User: The target is an HTH LytTR-type domain-containing protein from Sphingobacteriaceae, possibly just one domain of it: MSCATFQEVFSNNSGVVYQCDLESCFYVEFEGKRAKYSVRNLMQLKRKLDHFKIEEIFAVDSLNPSGVEIVTISTTNYCYILNPLQIIRFRELLDQTFFNLHVNQVLKDCLQYAVLA
The starting nanobody is: QVQLVESGGGSVQAGGSLRLSCAASGNISSIRIMGWFRQGPGKEREGVASIRSTGGSTYYTDSVKGRFTISQDNAKNTIYLQMNSLKPEDTAMYFCAGAKRLTWQPLLPEAYDYWGRGTQVTVSS

Predicted structure:
């Protein structure tokens, strides 16, 4: 079931994140791959991407000769196969998304309860 | 106020190529995505291809994948549709469109705010 109303949270060269007002969910497009996320699953994705260490994912001598990492999201069938540059770009997309969600919540709280002190 | 002007339409034999152009003018900073739509005789307008202004992500309807290419020249505020291996089924009035907001459905005509007058493409067998 699709969300009737989509609000852009953030977009850049690598993708777009939309928030669904009615379903408390997010729609993420990253380099052409599109998926719906619950809040919990989006947080899982962010945590998994943040866990990578840059020096390790670019290492030529790694035990991963293909140079890609596999990221899966529990309770879903989502699977990302990402090279190191894609990991960096995906982290950038999500970092700004979460920043914008925080700012939006602060603004909403301000409008309900007066100017922030 | 955004104005969209299409050019490059015409007649061509099946297997041929055409390149459509759409120049945007006016308050163009408000446009987040542009696209090409087409309407054949007695049919509803359908999305063909669209491109995001930032990042250049492209979207294509299945019937044109591999044959059509959308591109943009941000310096000239122009998008292009390179149409190769044209078929008689591609015959339609082609419209340029632009939208102020990104959408999960980038080939849906109802998501677009600004429309050009169209340019005719005719592909003979």
How does it sit?

Expert: All structures and effects here are computed, not measured. Numbering is sequential along each chain, not an antibody scheme.

The binder meets several target strands and neighbouring loops. In CDR1, Arg32 forms a salt bridge with the target's Glu8 and hydrogen-bonds to its Ser11. In CDR2, Arg52, Gly55 and Tyr59 hydrogen-bond to the target's Asn12, Asn13 and Glu29, respectively. In CDR3, Leu102 and Thr103 meet the target's Tyr18, while Trp104 lies across a partly aromatic patch.

User: Each trial alters the running best, initially this design. Does Arg52→Trp + Leu102→Arg weaken the predicted interaction?

Expert: Yes, greatly. Arg52 bonded to the target's Asn12 backbone, and Leu102 rested against its Tyr18. The variant has no reliable placement, so its contacts are unknown. Either bulk at 52 or charge at 102 could be responsible.

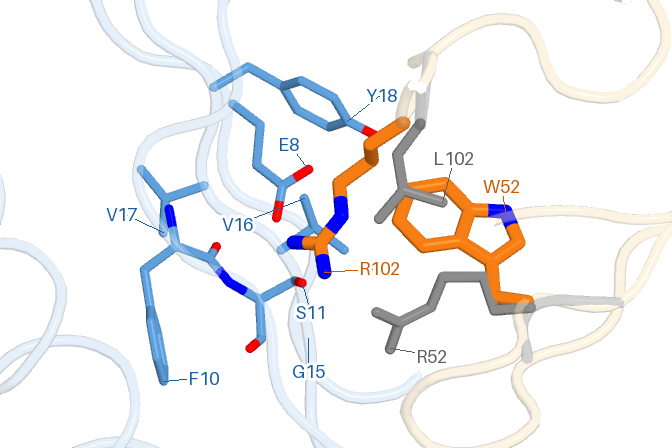
Arg52→Trp + Leu102→Arg overlaid on the earlier pose near target Val16 and Tyr18, with old side chains gray, new ones orange and target residues blue. These views use one predicted model apiece and draw its polar contacts as dashes; a bond that most other predictions lack is treated as absent in the text.

User: Does Arg52→Asn + Tyr59→Arg improve predicted binding, or is it a liability?

Expert: It's a predicted liability, and the pose becomes uncertain. Asparagine may be too short to reach the target's Asn12. Arginine could in principle pair with the target's Glu29, Tyr59's partner, but the two effects can't be separated.

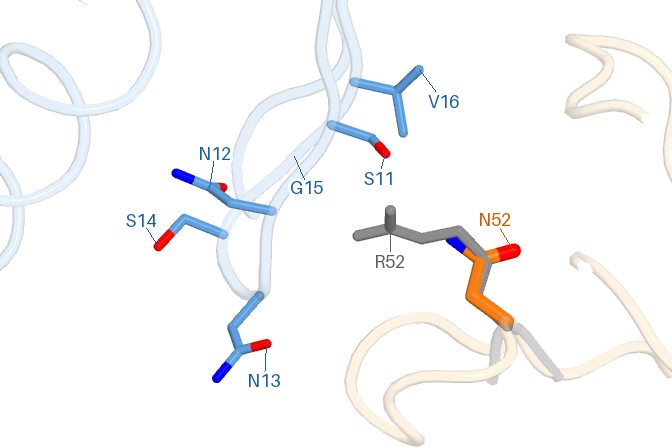
Arg52→Asn overlaid on the earlier pose near target Asn12 and Gly15.

User: What is the expected outcome of Gln105→Glu?

Expert: Probably unchanged binding. Gln105 only grazes the target's Arg34. Glutamate does likewise and also brushes target Met1 and Ser2, while the binder's Trp104 loses contact with target Glu29. This position seems peripheral, and the running best keeps glutamine.

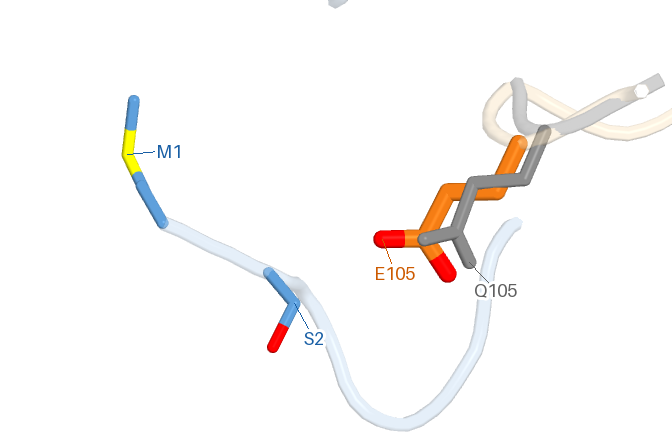
Gln105→Glu beside target Met1 and Ser2.

User: Is binding preserved, improved or reduced following Arg32→His + Thr54→His?

Expert: Sharply reduced, by prediction, with no dependable pose. Histidine is shorter than arginine and mostly neutral, a poor substitute for the salt bridge to target Glu8. Thr54 only skimmed target Asn12 and Asn13, but its replacement may contribute too.

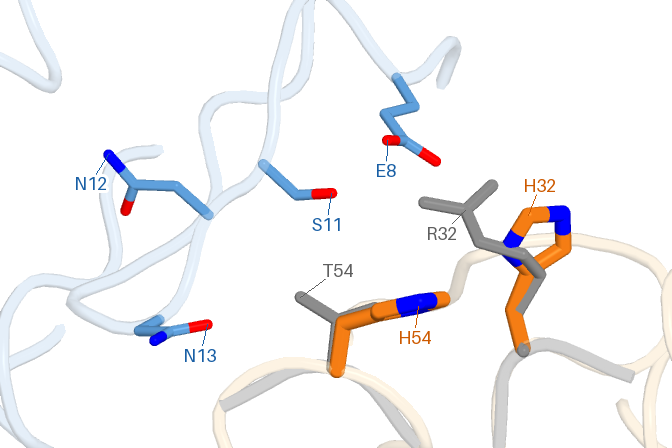
Arg32→His + Thr54→His overlaid on the earlier pose near target Glu8, Ser11, Asn12 and Asn13.

User: I'm tempted to drop Trp104→Tyr. Would I miss a better binder?

Expert: No, predicted binding declines steeply. Trp104 contacts the target's Phe6, Tyr18, Tyr27, Val28, Glu29 and Arg34, and its backbone bonds to that arginine. The variant can't be placed reliably; one ring probably covers too little of this patch.

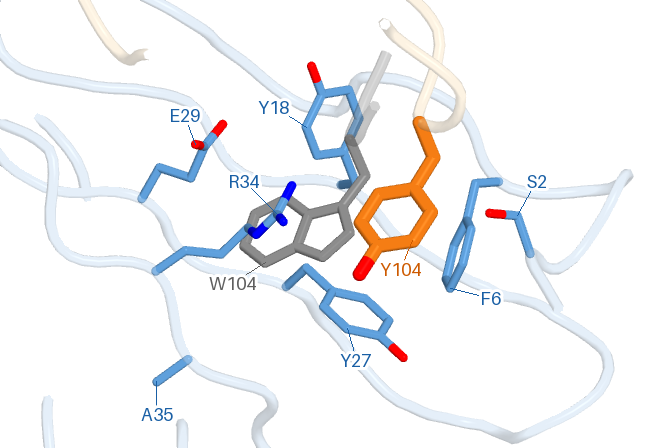
Trp104→Tyr among target Phe6, Tyr18, Tyr27 and Arg34.

User: Is Gly55→Ala expected to keep, gain or lose binding?

Expert: Likely to lose a great deal, with no settled pose. Gly55 bonds through its backbone to the target's Asn13. Even a methyl group might crowd that approach or disfavor a turn that glycine allows.

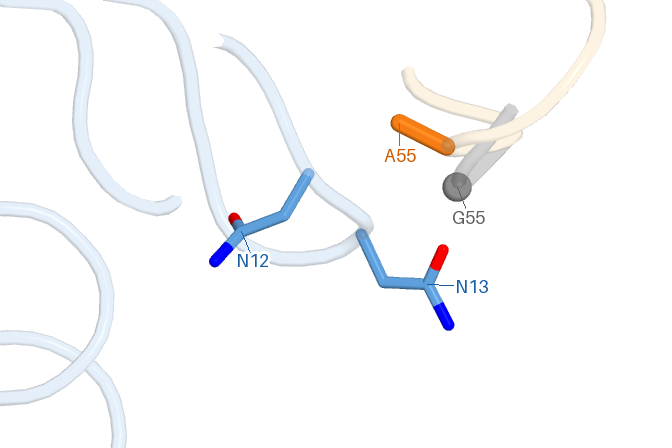
Gly55→Ala overlaid on the earlier pose near target Asn12 and Asn13.

User: Does Arg32→Asp + Ser57→Asp weaken the predicted interaction?

Expert: Yes, severely, and the placement is unresolved. Arg32 paired with the target's Glu8, while Ser57 lightly touched its Asn13 and Glu29. Each new acid would sit near a target glutamate, so repulsion is plausible at both.

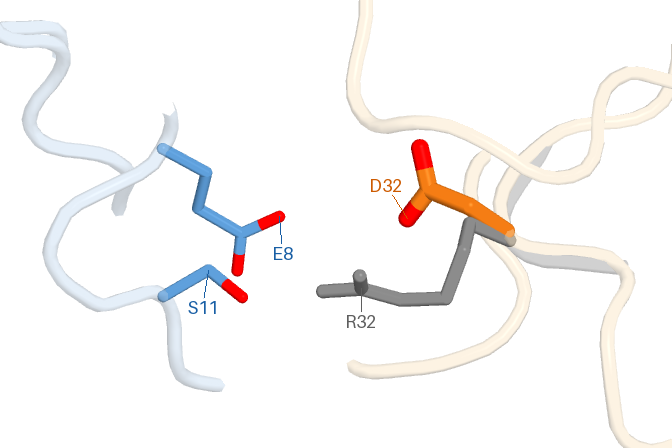
Arg32→Asp overlaid on the earlier pose near target Glu8 and Ser11.

User: Is Trp104→Asp an improvement or a liability?

Expert: A major predicted liability, without a trustworthy pose. A small, charged side chain would leave the target's aromatic patch uncovered. Together with the tyrosine result, this suggests the site needs tryptophan's broad surface.

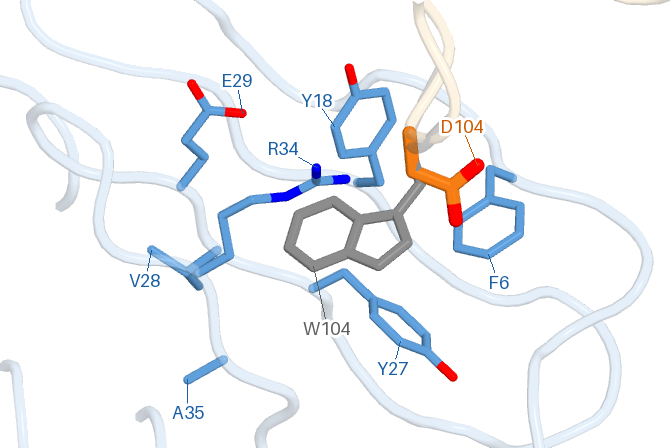
Trp104→Asp overlaid on the earlier pose among target Phe6, Tyr18, Tyr27 and Arg34.

User: What outcome is expected for Arg32→His + Arg52→Ser?

Expert: Probably much weaker binding, with no clear placement. Both long, positive side chains go, presumably taking their bonds to target Glu8, Ser11 and Asn12 with them. Each one's share is unknown.

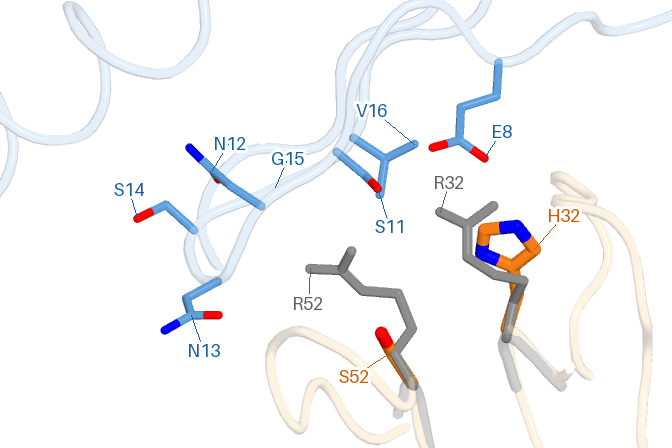
Arg32→His + Arg52→Ser overlaid on the earlier pose near target Glu8, Ser11 and Asn12.

User: Is binding preserved, improved or reduced with Arg32→Glu alone?

Expert: Reduced in the prediction, and the pose is uncertain. This isolates position 32, where an acid would face the target's Glu8. Losing the salt bridge is a likely cost shared by every replacement tried here.

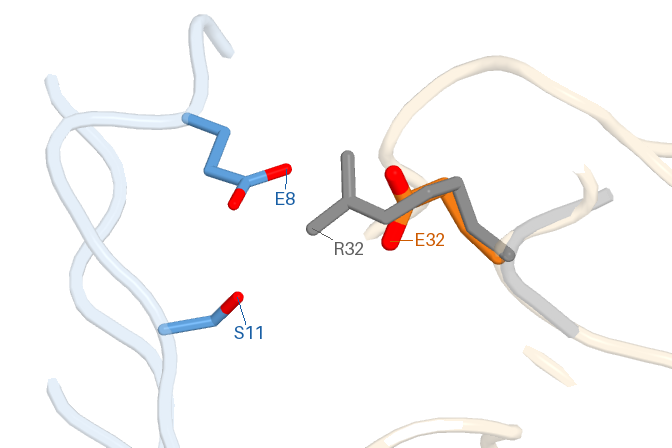
Arg32→Glu overlaid on the earlier pose near target Glu8 and Ser11.

User: Would skipping Gly55→Arg + Leu102→Tyr mean missing a better binder?

Expert: No, predicted binding falls heavily and no firm pose emerges. Tyrosine might not fit leucine's place against target Tyr18. But alanine was already costly at 55, so losing the glycine beside target Asn13 could be enough.

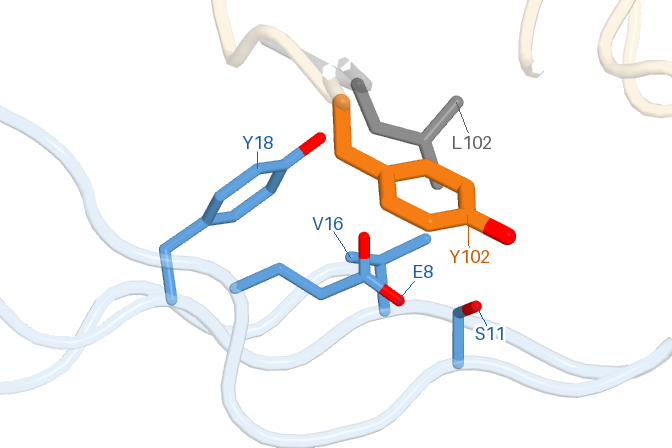
Leu102→Tyr overlaid on the earlier pose near target Val16 and Tyr18.

User: Should Thr103→Pro keep, gain or lose binding?

Expert: It's likely to lose binding, and its placement is doubtful. Thr103 bonds to the target's Tyr18 through its backbone. Proline lacks an amide hydrogen and constrains the loop, either of which could disrupt that bond.

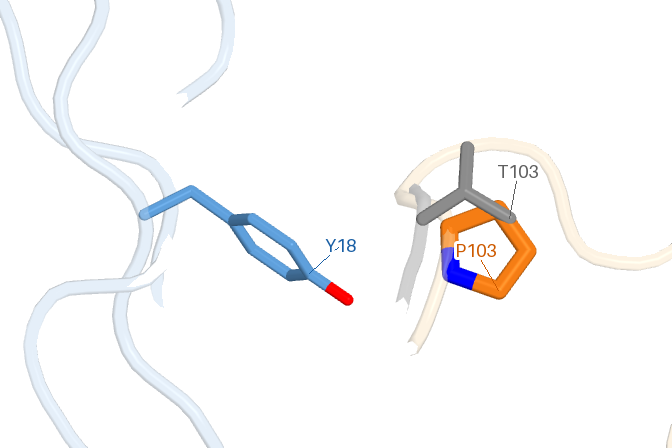
Thr103→Pro beside target Tyr18.

User: Does Tyr59→Leu weaken the predicted interaction?

Expert: No, the modelled interaction tightens. Tyr59 leaned on and hydrogen-bonded to the target's Glu29; leucine rests against its Arg34 instead. The binder's Ser57 now bonds to Glu29, Arg52 meets target Gly15, and Thr54 settles against target Asn13, although Gly55 loses its bond there. The smaller side chain may let CDR2 seat better. This becomes the running best.

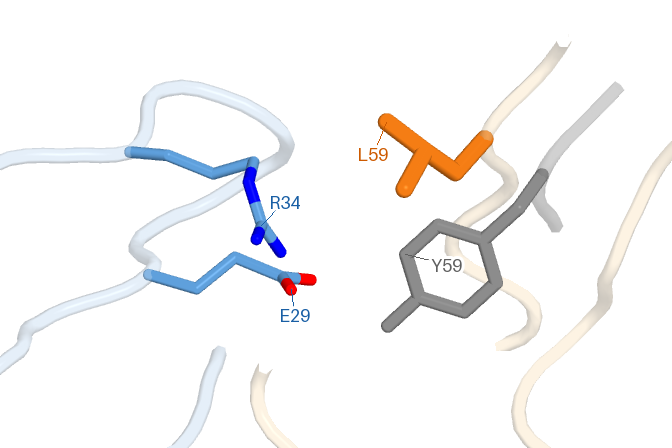
Tyr59→Leu beside target Glu29 and Arg34.

User: Does Leu108→Gly help, or is it a liability?

Expert: It's a large predicted liability, leaving no credible pose. Contacts don't explain this, since Leu108 has no persistent target partner. It may support the shape of CDR3.

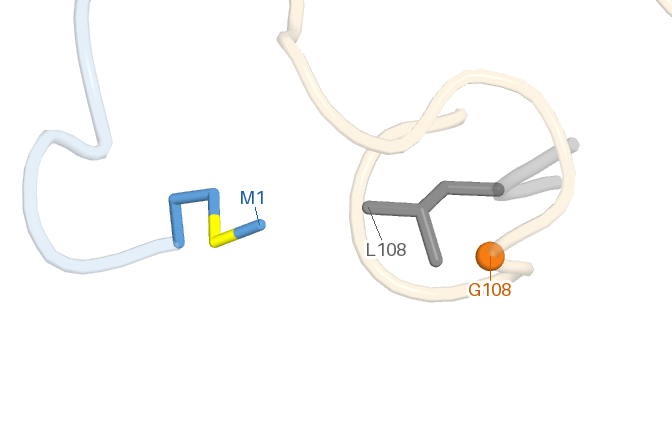
Leu108→Gly with target Met1.

User: What is the expected outcome of Arg52→Tyr + Ser57→Asn?

Expert: Probably greatly diminished binding, with the pose undetermined. Arg52 bonds to the target's Asn12 backbone and lies along its Gly15 and Val16, while Ser57 bonds to its Glu29. A rigid ring or a longer amide could each upset this arrangement.

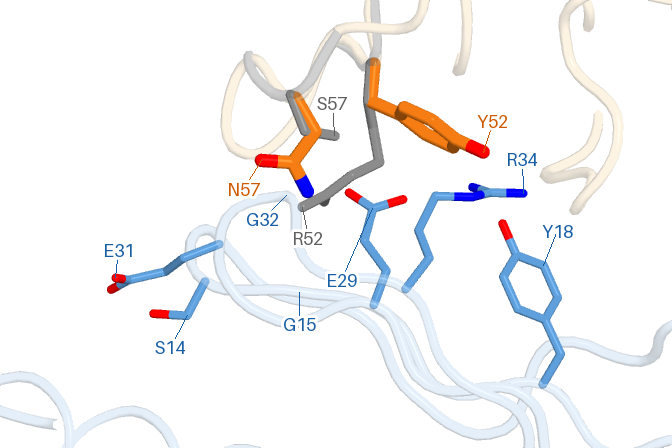
Arg52→Tyr + Ser57→Asn overlaid on the earlier pose near target Gly15 and Glu29.

User: Is binding preserved, improved or reduced after Thr54→Gly + Leu59→Ile?

Expert: Strongly reduced, in the prediction, with no assured placement. Glycine removes the side chain resting on target Asn12 and Asn13. Isoleucine branches nearer the backbone than leucine and may fit target Arg34 less well. Neither is tested alone.

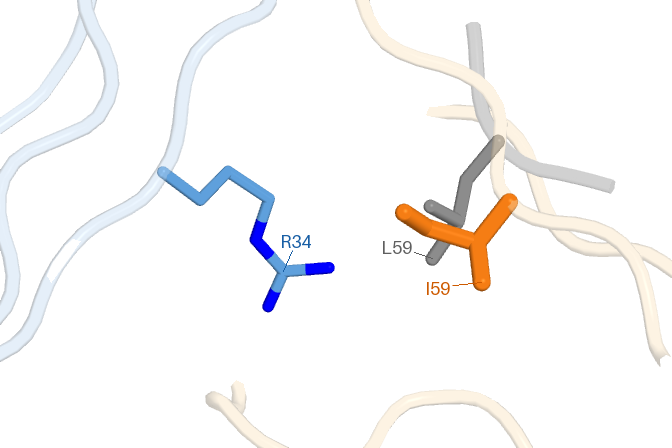
Leu59→Ile beside target Arg34.

User: If I drop Thr54→Leu + Glu110→Ser, would I miss a better binder?

Expert: Yes, it's predicted to bind better and is carried forward. Leu54 meets the target's Asn12 and Asn13 as threonine did, perhaps covering more surface. Position 110 has no lasting target contact before or after, though removing its charge could matter indirectly. Neither replacement can take sole credit.

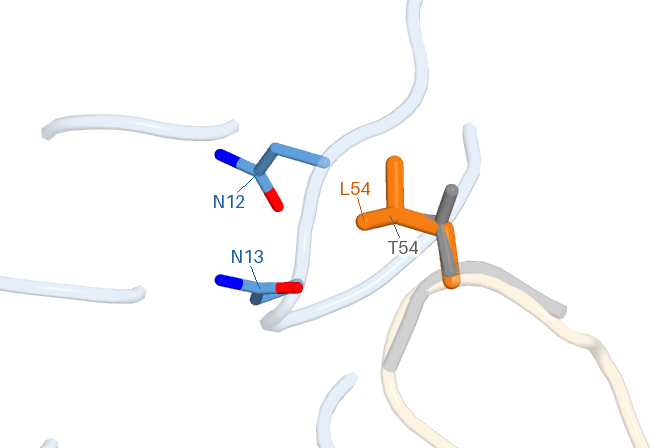
Thr54→Leu beside target Asn12 and Asn13.

User: Which design is best overall?

Expert: The one carrying Thr54→Leu + Tyr59→Leu + Glu110→Ser: QVQLVESGGGSVQAGGSLRLSCAASGNISSIRIMGWFRQGPGKEREGVASIRSLGGSTLYTDSVKGRFTISQDNAKNTIYLQMNSLKPEDTAMYFCAGAKRLTWQPLLPSAYDYWGRGTQVTVSS
It is predicted to bind far better than the start, with moderate confidence in the interface. Its Arg52 also forms a salt bridge with target Glu29, Leu102 extends to target Glu8 and Val16, and Gln105 rests on target Phe6.

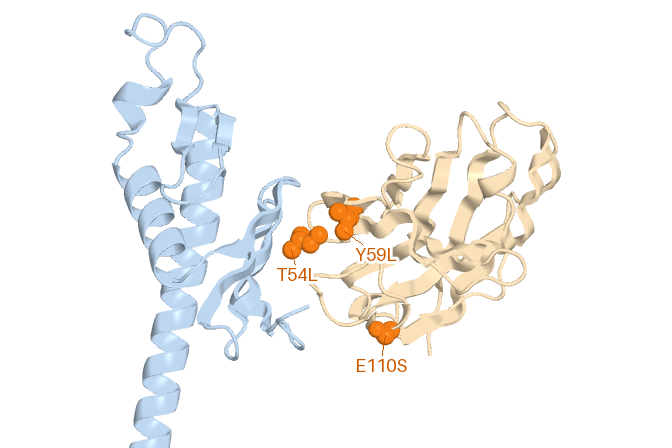
The final complex, target pale blue and binder pale orange, with side chains that differ from the start as orange spheres.

User: What does this target want from a binder?

Expert: The predictions favor tryptophan at binder position 104 to cover the aromatic patch, and arginine at 32 to pair with target Glu8. They favor leucine over tyrosine at 59, against target Arg34, along with glycine at 55 and leucine at 108. Arg52, Ser57, Leu54 and Leu102 complete the interface with long positive, small polar and aliphatic side chains, though each was changed only in pairs. The predictions argue against acids facing the target's glutamates, proline at 103, smaller side chains at 104, and assuming that a residue without target contacts is free to change.